# A nanobody against an archaeal KhpB-domain protein

The surface this nanobody covers mixes helix, loop and a tryptophan-bearing stretch near the target's C-terminus. The target is the RNA-binding protein KhpB N-terminal domain-containing protein of a Candidatus Bathyarchaeota archaeon, possibly just one domain of it. All structures and binding effects here are computed, not measured.

Target: MPEIIIDVSELKSKANGETIRELEDFLREKLGIEISFAGDEARIDSENIKKSYLKVILKKFLHKVDLKENFRVLSKGNNIFMFKERKVWVPPEE

Starting nanobody: QVQLQESGGGLVQAGGSLRLSCAASGSIGSISAMGWYRQAPGKQREFVAISIKRLLYYAGSVKGRFTISRDNAKNTVYLQMNSLEPEDTAVYYCNVRADGTSYWGQGTQVTVSA

This is the structural model for those sequences.
Amino acid sequence: MPEIIIDVSELKSKANGETIRELEDFLREKLGIEISFAGDEARIDSENIKKSYLKVILKKFLHKVDLKENFRVLSKGNNIFMFKERKVWVPPEE
Amino acid sequence: QVQLQESGGGLVQAGGSLRLSCAASGSIGSISAMGWYRQAPGKQREFVAISIKRLLYYAGSVKGRFTISRDNAKNTVYLQMNSLEPEDTAVYYCNVRADGTSYWGQGTQVTVSA
């Protein structure tokens, strides 16, 4: 049974701790599954979840938390989805 | 009018840790960012870390050693400084942006001895 991996390493490194908990709650609500992130990833069974639907749901999460400008959803090979940082913010020099 | 109160500075040996706090009070509107800058003697003030909404940003020299966090209920920002080095010695200033206005604290001294 293939597993789908959701990689939050970059999101977790840039966002506050509540963001990952909000993602867990969002996915539980939208997919009707138990999910938790261990370290930088979560693994879910793909038997009843279409990858294209999951990608849409992950993009909707970014919209909900106002992070579409900062991250995109990247497919990495067969069963990995990642929140990928778009652009590094640089603080004002002055 | 917003007042900022920094605390948590002091003297620590290299390798040690300190936690800075900055509480905002007064006529606070909507806080959009809270962060930390530092200034060593004879140097320009430099960026350390900032929280903008839910995103956290760090200067390269402190990434992995310092952690910024917020308690929005208390309008307070924290800077956990681990693995301190003598080069971290500086006055640390709190910066808060509220309703389009930028506010600065008076600074708290951090001294890291070899």
């Amino acid at each position: 049974m293939p597993e789908i991996i959701i990689d939050v390493s970059e999101l977790k490194s840039k966002a506050n701790g509540e963001t990952i908990r909000e993602l867990e709650d969002f996915l539980r609500e939208k997919l009707g599954i138990e999910i938790s992130f261990a370290g930088d990833e979560a693994r879910i069974d793909s038997e009843n979840i279409k990858k294209s639907y999951l990608k849409v749901i992950l993009k909707k999460f970014l919209h909900k938390v106002d992070l579409k400008e900062n991250f995109r959803v990247l497919s990495k090979g067969n069963n990995i989805f990642m929140f990928k940082e778009r652009k590094v913010w640089v603080p004002p020099e002055e | 009018q917003v007042q900022l109160q920094e605390s948590g500075g002091g003297l620590v040996q290299a390798g040690g840790s300190l936690r800075l706090s900055c509480a905002a009070s007064g006529s606070i509107g909507s806080i959009s960012a809270m962060g930390w800058y530092r200034q060593a003697p004879g140097k320009q003030r430099e960026f350390v870390a900032i929280s903008i909404k839910r995103l956290l940003y760090y200067a390269g020299s402190v990434k992995g050693r310092f952690t910024i966090s917020r308690d929005n209920a208390k309008n307070t920002v924290y800077l956990q400084m681990n693995s301190l080095e003598p080069e971290d010695t500086a006055v640390y200033y709190c910066n808060v942006r509220a309703d389009g206005t930028s506010y600065w604290g008076q600074g708290t001294q951090v001294t890291v001895s070899a």

Numbering is sequential along each chain, not by an antibody scheme. Each step is made on, and compared with, the best design so far.

## CDR2 and the neighboring loops

Step 1. Does changing the binder's Lys53 to Met, Tyr57 to Arg and Ser102 to Gln raise binding?

Prediction: It lowers it. Lys53 originally forms a salt bridge with the target's Asp66, Tyr57 rests on the target's Trp89, and Ser102 has no steady partner. The variant has no reliable pose, and no single substitution can be blamed.

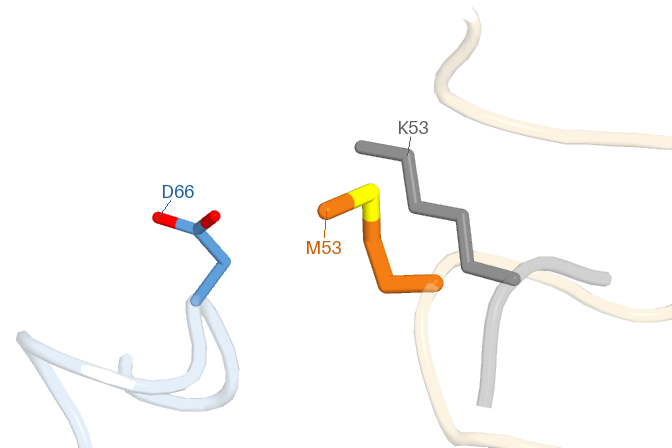
Lys53 to Met near Asp66, with the old side chain gray, the new one orange and target residues blue. Each close-up shows one of several predicted models, with close polar atoms joined by dashes; the text counts only contacts that most of the models share.

Step 2. Would Lys53 to Met alone compromise the binder's hold?

Prediction: Yes, probably. The model cannot place this variant with confidence. Neutral methionine cannot pair with the target's Asp66, a salt bridge that the starting pose seems to need.

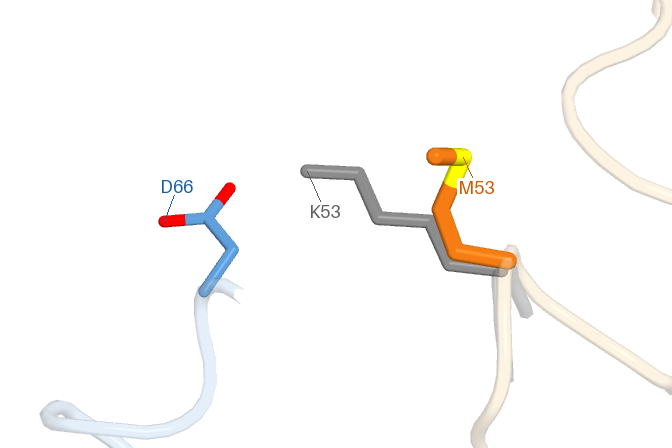
Lys53 to Met beside the target's Asp66.

Step 3. Is a variant with Ser30 to Leu, Lys53 to Met and Ser102 to Gln better, worse or tied?

Prediction: Worse. Neither serine has a steady contact to lose, and their replacements fail to offset Met53. The pose is uncertain.

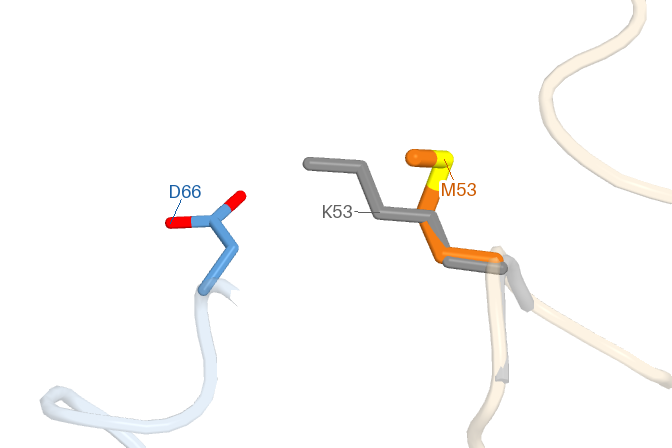
Lys53 to Met and the target's Asp66.

Step 4. Do Ser30 to Leu, Lys53 to Met and Tyr57 to Arg together strengthen binding?

Prediction: They weaken it. The side chains meeting the target's Asp66 and Trp89 both change, and no dependable arrangement emerges.

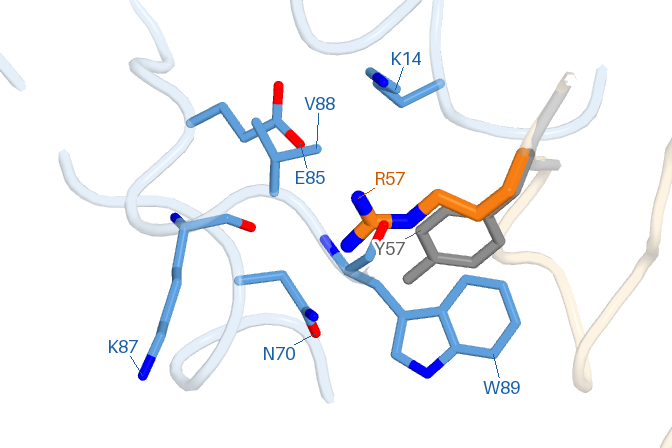
Tyr57 to Arg, laid onto the earlier pose, near the target's Asn70, Glu85 and Trp89.

Step 5. Would Tyr57 to Arg alone loosen the hold?

Prediction: Probably so. The binder's placement becomes unclear, perhaps because this pose relies on the tyrosine ring lying against the target's Trp89. The starting design remains the best so far.

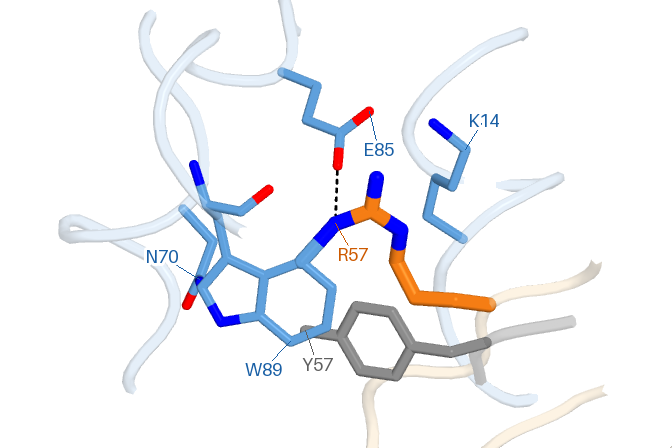
Tyr57 to Arg with the target's Lys14, Asn70, Glu85 and Trp89.

Step 6. How does a variant with Ser30 to Leu, Lys53 to Met and Arg54 to Gly rank?

Prediction: Far better, and all three carry forward. Originally, Arg54 lies against the target's Thr19, Val65 and Leu67, pairs with Glu22, and makes a backbone hydrogen bond with Asn16. Now the pose shifts. Met53 leaves Asp66 and takes over both that packing and the Asn16 bond, while Gly54 only grazes Lys14 and Asn16.

The binder's Leu30 settles against the target's Glu18 and Glu22, and its Ser32 touches Val65 and hydrogen-bonds to Asp66. Its Leu55 and Leu56 give up some contacts. Removing the arginine plausibly frees a largely nonpolar patch for methionine, though the gain belongs to the three substitutions jointly.

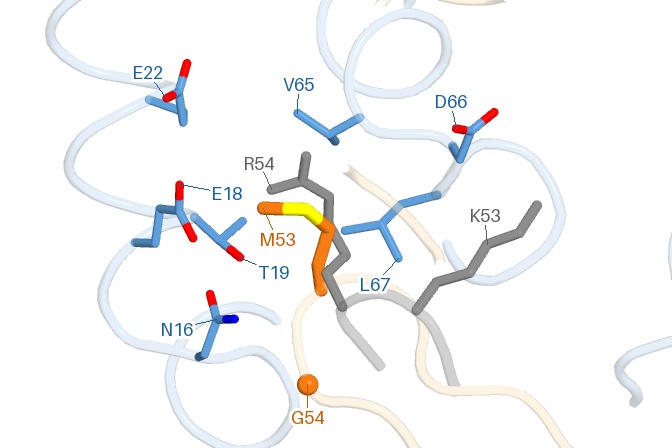
Arg54 to Gly and Lys53 to Met among the target's Asn16, Thr19, Glu22, Val65, Asp66 and Leu67.

## Around the target's Asp66 and C-terminal tail

Step 7. Do Ile50 to Leu, Ile52 to Val and Arg97 to Asp improve binding?

Prediction: No, it falls sharply, with no trustworthy pose. Both isoleucines lean on the target's Trp89, Ile52 also meets Asp66 and Leu67, and Arg97 forms a salt bridge with Asp66. Aspartate at 97 could repel that partner, but the altered packing may also contribute.

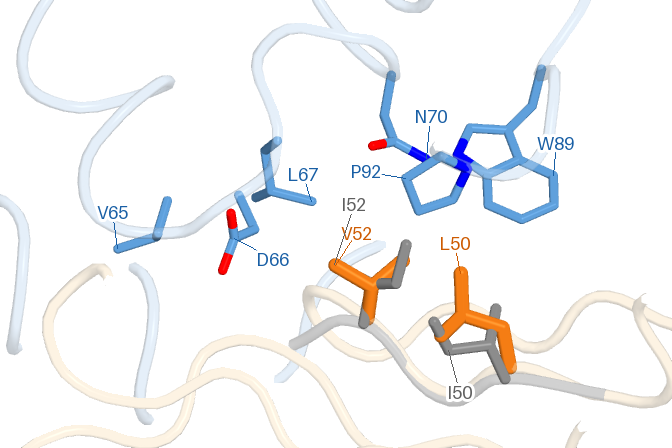
Ile52 to Val and Ile50 to Leu, laid onto the earlier pose, near the target's Asp66, Leu67 and Trp89.

Step 8. Would Ser102 to Val undermine the hold?

Prediction: Unlikely; it should tighten, and Val102 is kept. Neither serine nor valine steadily touches the target, so any effect is probably indirect. Elsewhere, the binder's Arg45 gains a salt bridge with the target's Glu94, while Arg97 meets Pro92 and hydrogen-bonds to the Glu93 backbone.

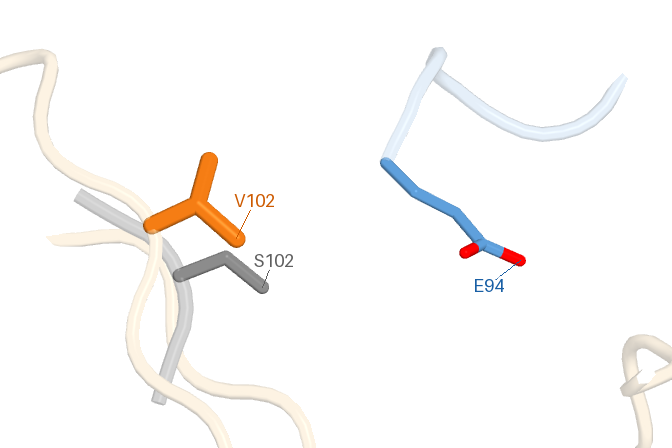
Ser102 to Val with the target's Glu94.

Step 9. Is Ser32 to Arg better, worse or a tie?

Prediction: Far worse. Ser32 fits against the target's Val65 and Asp66, hydrogen-bonding to the latter, whereas the arginine variant finds no convincing pose. A positive charge might seem to suit aspartate, but there is probably too little room.

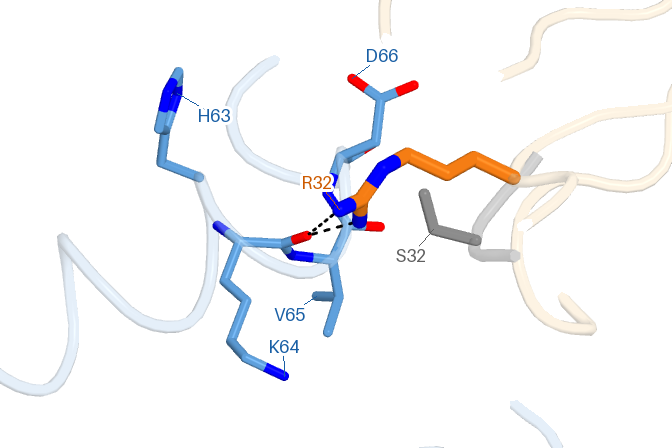
Ser32 to Arg near the target's Lys64, Val65 and Asp66.

Step 10. Does Ile52 to Lys raise binding?

Prediction: It lowers it greatly. Isoleucine nestles among the target's Asp66, Leu67, Trp89 and Pro92. Lysine adds a salt bridge with Glu69 and hydrogen bonds to Asn70 and the Asp66 backbone, but loses Leu67 and Pro92. The binder's Ser32 also lets go of Asp66, although Leu30 and Tyr37 gain contacts. The new polar bonds apparently cannot repay the lost fit and the cost of partly burying a charge.

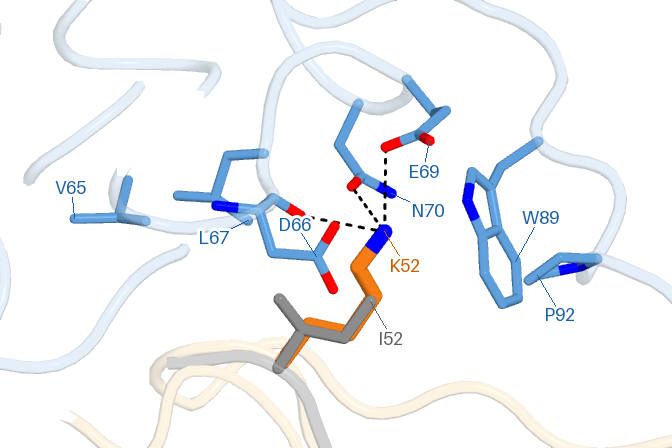
Ile52 to Lys among the target's Asp66, Leu67, Glu69, Asn70, Trp89 and Pro92.

Step 11. Would Ser32 to Phe weaken the hold?

Prediction: Yes, probably severely, and the pose is unresolved. Phenylalanine lacks the hydroxyl that bonds to the target's Asp66. Like arginine, it is much larger than serine, which suggests crowding in both cases.

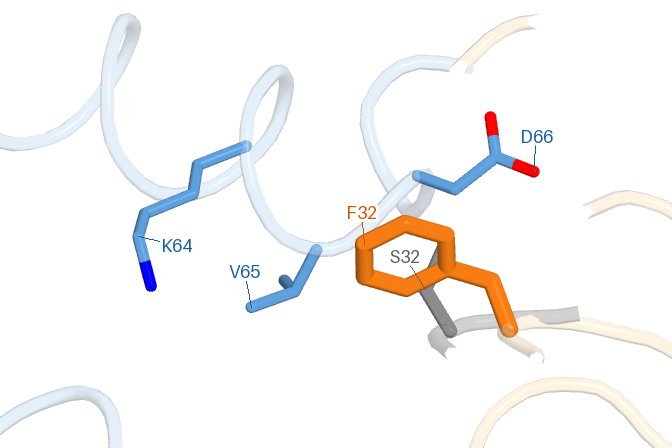
Ser32 to Phe beside the target's Lys64, Val65 and Asp66.

## CDR2 from Trp89 to Asn16

Step 12. On the present design, is Tyr57 to Arg better, worse or tied?

Prediction: Better, and Arg57 is retained. Tyrosine here hydrogen-bonds to the target's Asn70 and lies against Asn70 and Trp89. Arginine keeps that bond and the Trp89 contact while adding a salt bridge with Glu85, and the binder's Leu55 regains Asn70. The same substitution loses in step 5, so its value seems to depend on the shifted pose.

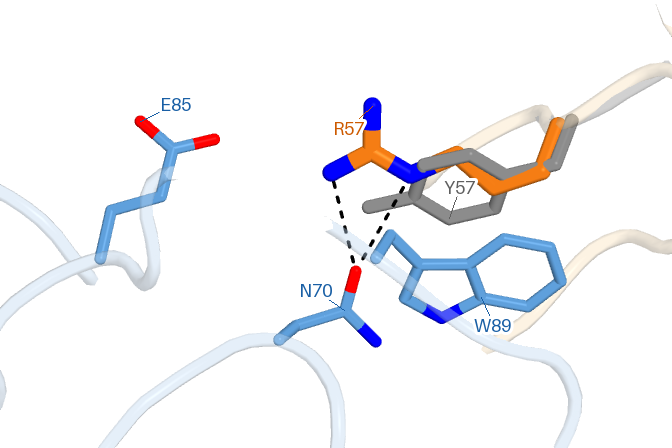
Tyr57 to Arg with the target's Asn70, Glu85 and Trp89.

Step 13. Do Ser32 to Trp, Ile52 to Tyr and Met53 to Ser increase binding?

Prediction: They reduce it drastically, leaving no clear pose. Large rings replace two compact residues by the target's Asp66, and serine is probably too short to cover Thr19, Val65 and Leu67 as methionine does. These effects cannot be separated.

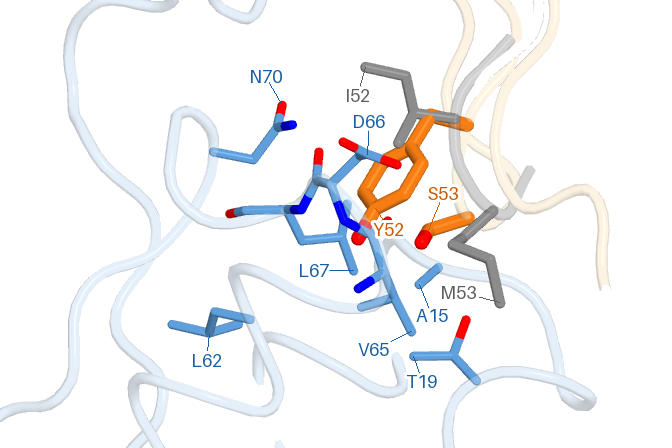
Ile52 to Tyr and Met53 to Ser, laid onto the earlier pose, near the target's Thr19, Val65, Asp66 and Leu67.

Step 14. Would Gly54 to Thr compromise the hold?

Prediction: Yes, likely by a wide margin, with no settled pose. Glycine only brushes the target's Asn16, so lost contacts explain little. The loop may need glycine's flexibility or small size to seat Met53.

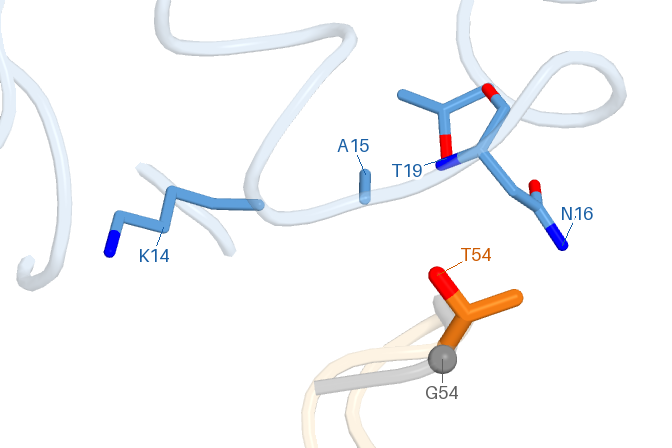
Gly54 to Thr near the target's Lys14, Ala15, Asn16 and Thr19.

Step 15. How does Met53 to Lys compare with the best design so far?

Prediction: Far worse, and its placement is doubtful. Met53 covers the target's Thr19, Val65 and Leu67 while its backbone bonds to Asn16. Lysine suits the starting pose, where it reaches Asp66, but here it would presumably bring a charge onto a largely nonpolar patch.

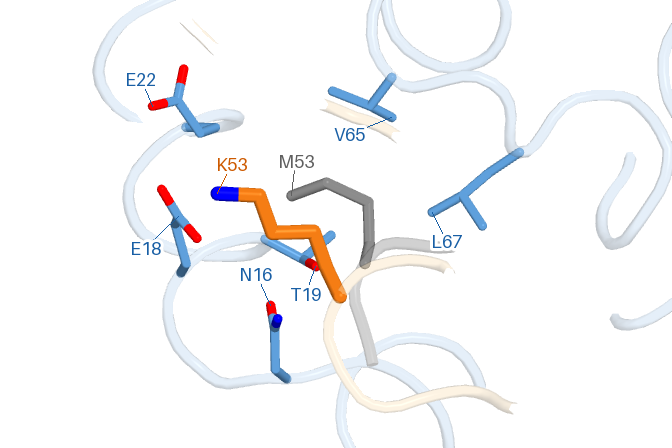
Met53 to Lys, laid onto the earlier pose, near the target's Asn16, Thr19, Val65 and Leu67.

## Contacts along the target's tail

Step 16. Does Arg97 to Phe enhance binding?

Prediction: No, it drops steeply, and no firm pose appears. Arg97 links the target's Asp66 to its tail, touching Pro92 and bonding to the Glu93 backbone. A phenyl ring can supply neither the salt bridge nor the hydrogen bond.

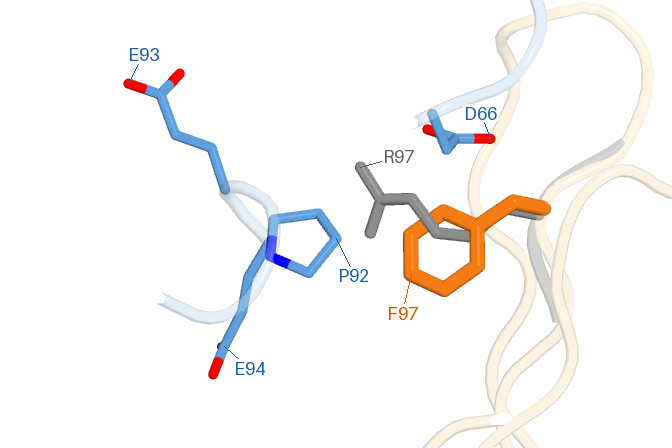
Arg97 to Phe, laid onto the earlier pose, by the target's Asp66, Pro92, Glu93 and Glu94.

Step 17. Would Arg97 to Trp loosen the hold?

Prediction: Yes, probably a great deal, again without a reliable pose. Tryptophan can donate a hydrogen bond but has no charge to pair with the target's Asp66. This acidic neighborhood appears to favor a long, positive side chain.

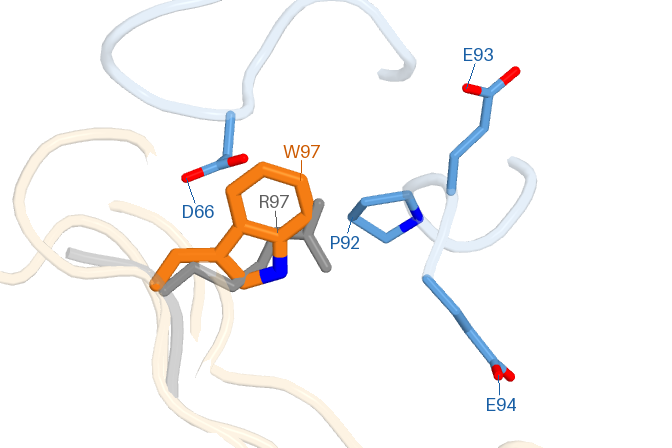
Arg97 to Trp, laid onto the earlier pose, by the target's Asp66, Pro92, Glu93 and Glu94.

Step 18. Is Ile50 to Val better, worse or a tie?

Prediction: Worse. Both side chains touch the target's Trp89, but with valine the binder's Ile52 loses the target's Pro92. Removing one carbon may loosen the surrounding packing.

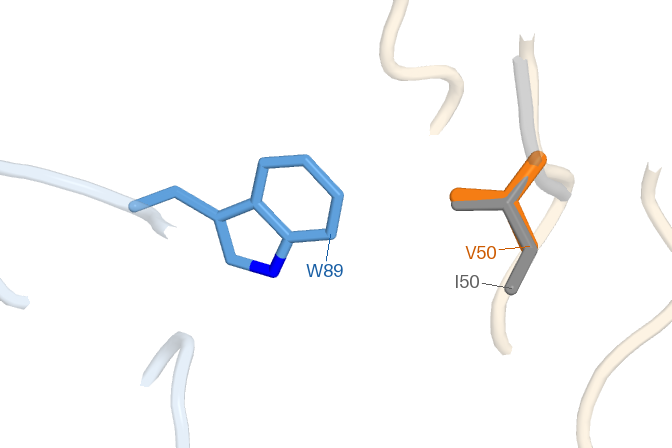
Ile50 to Val against the target's Trp89.

## What this target wants

The best design overall comes from step 12, carrying Ser30 to Leu, Lys53 to Met, Arg54 to Gly, Tyr57 to Arg and Ser102 to Val. It is predicted to bind far better than the start, with a confidently modelled interface.

Final nanobody: QVQLQESGGGLVQAGGSLRLSCAASGSIGLISAMGWYRQAPGKQREFVAISIMGLLRYAGSVKGRFTISRDNAKNTVYLQMNSLEPEDTAVYYCNVRADGTVYWGQGTQVTVSA

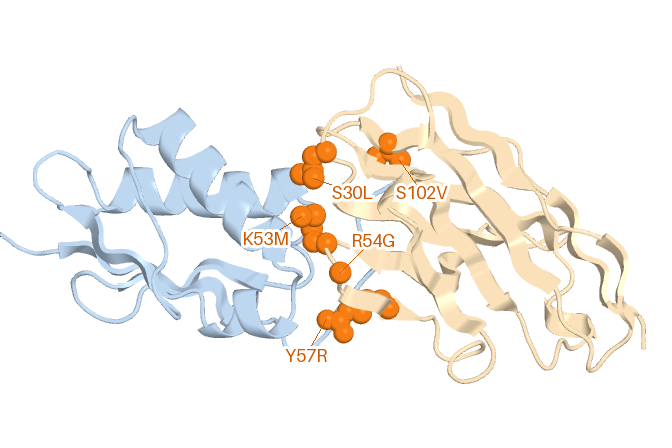
The whole final complex, with the target pale blue, the binder pale orange and the changed side chains as orange spheres.

The predictions favor two nonpolar anchors on the binder. Met53, with glycine at 54, covers the target's Thr19, Val65 and Leu67. Isoleucines at 50 and 52, joined by Phe47, pack around the target's Trp89.

They also favor polar partners for the target's acidic residues: a small serine at 32 and arginine at 97 for Asp66, Arg57 for Glu85, and Arg45 for Glu94. Val102 seems to help indirectly, while the separate contribution of Leu30 is unknown.

In this pose, the predictions argue against bulk at 32, lysine at 52 or 53, threonine at 54, aromatic rings at 97 and trimming Ile50 to valine. These preferences depend on context, since Met53 and Arg57 each lower predicted binding when placed alone on the starting design.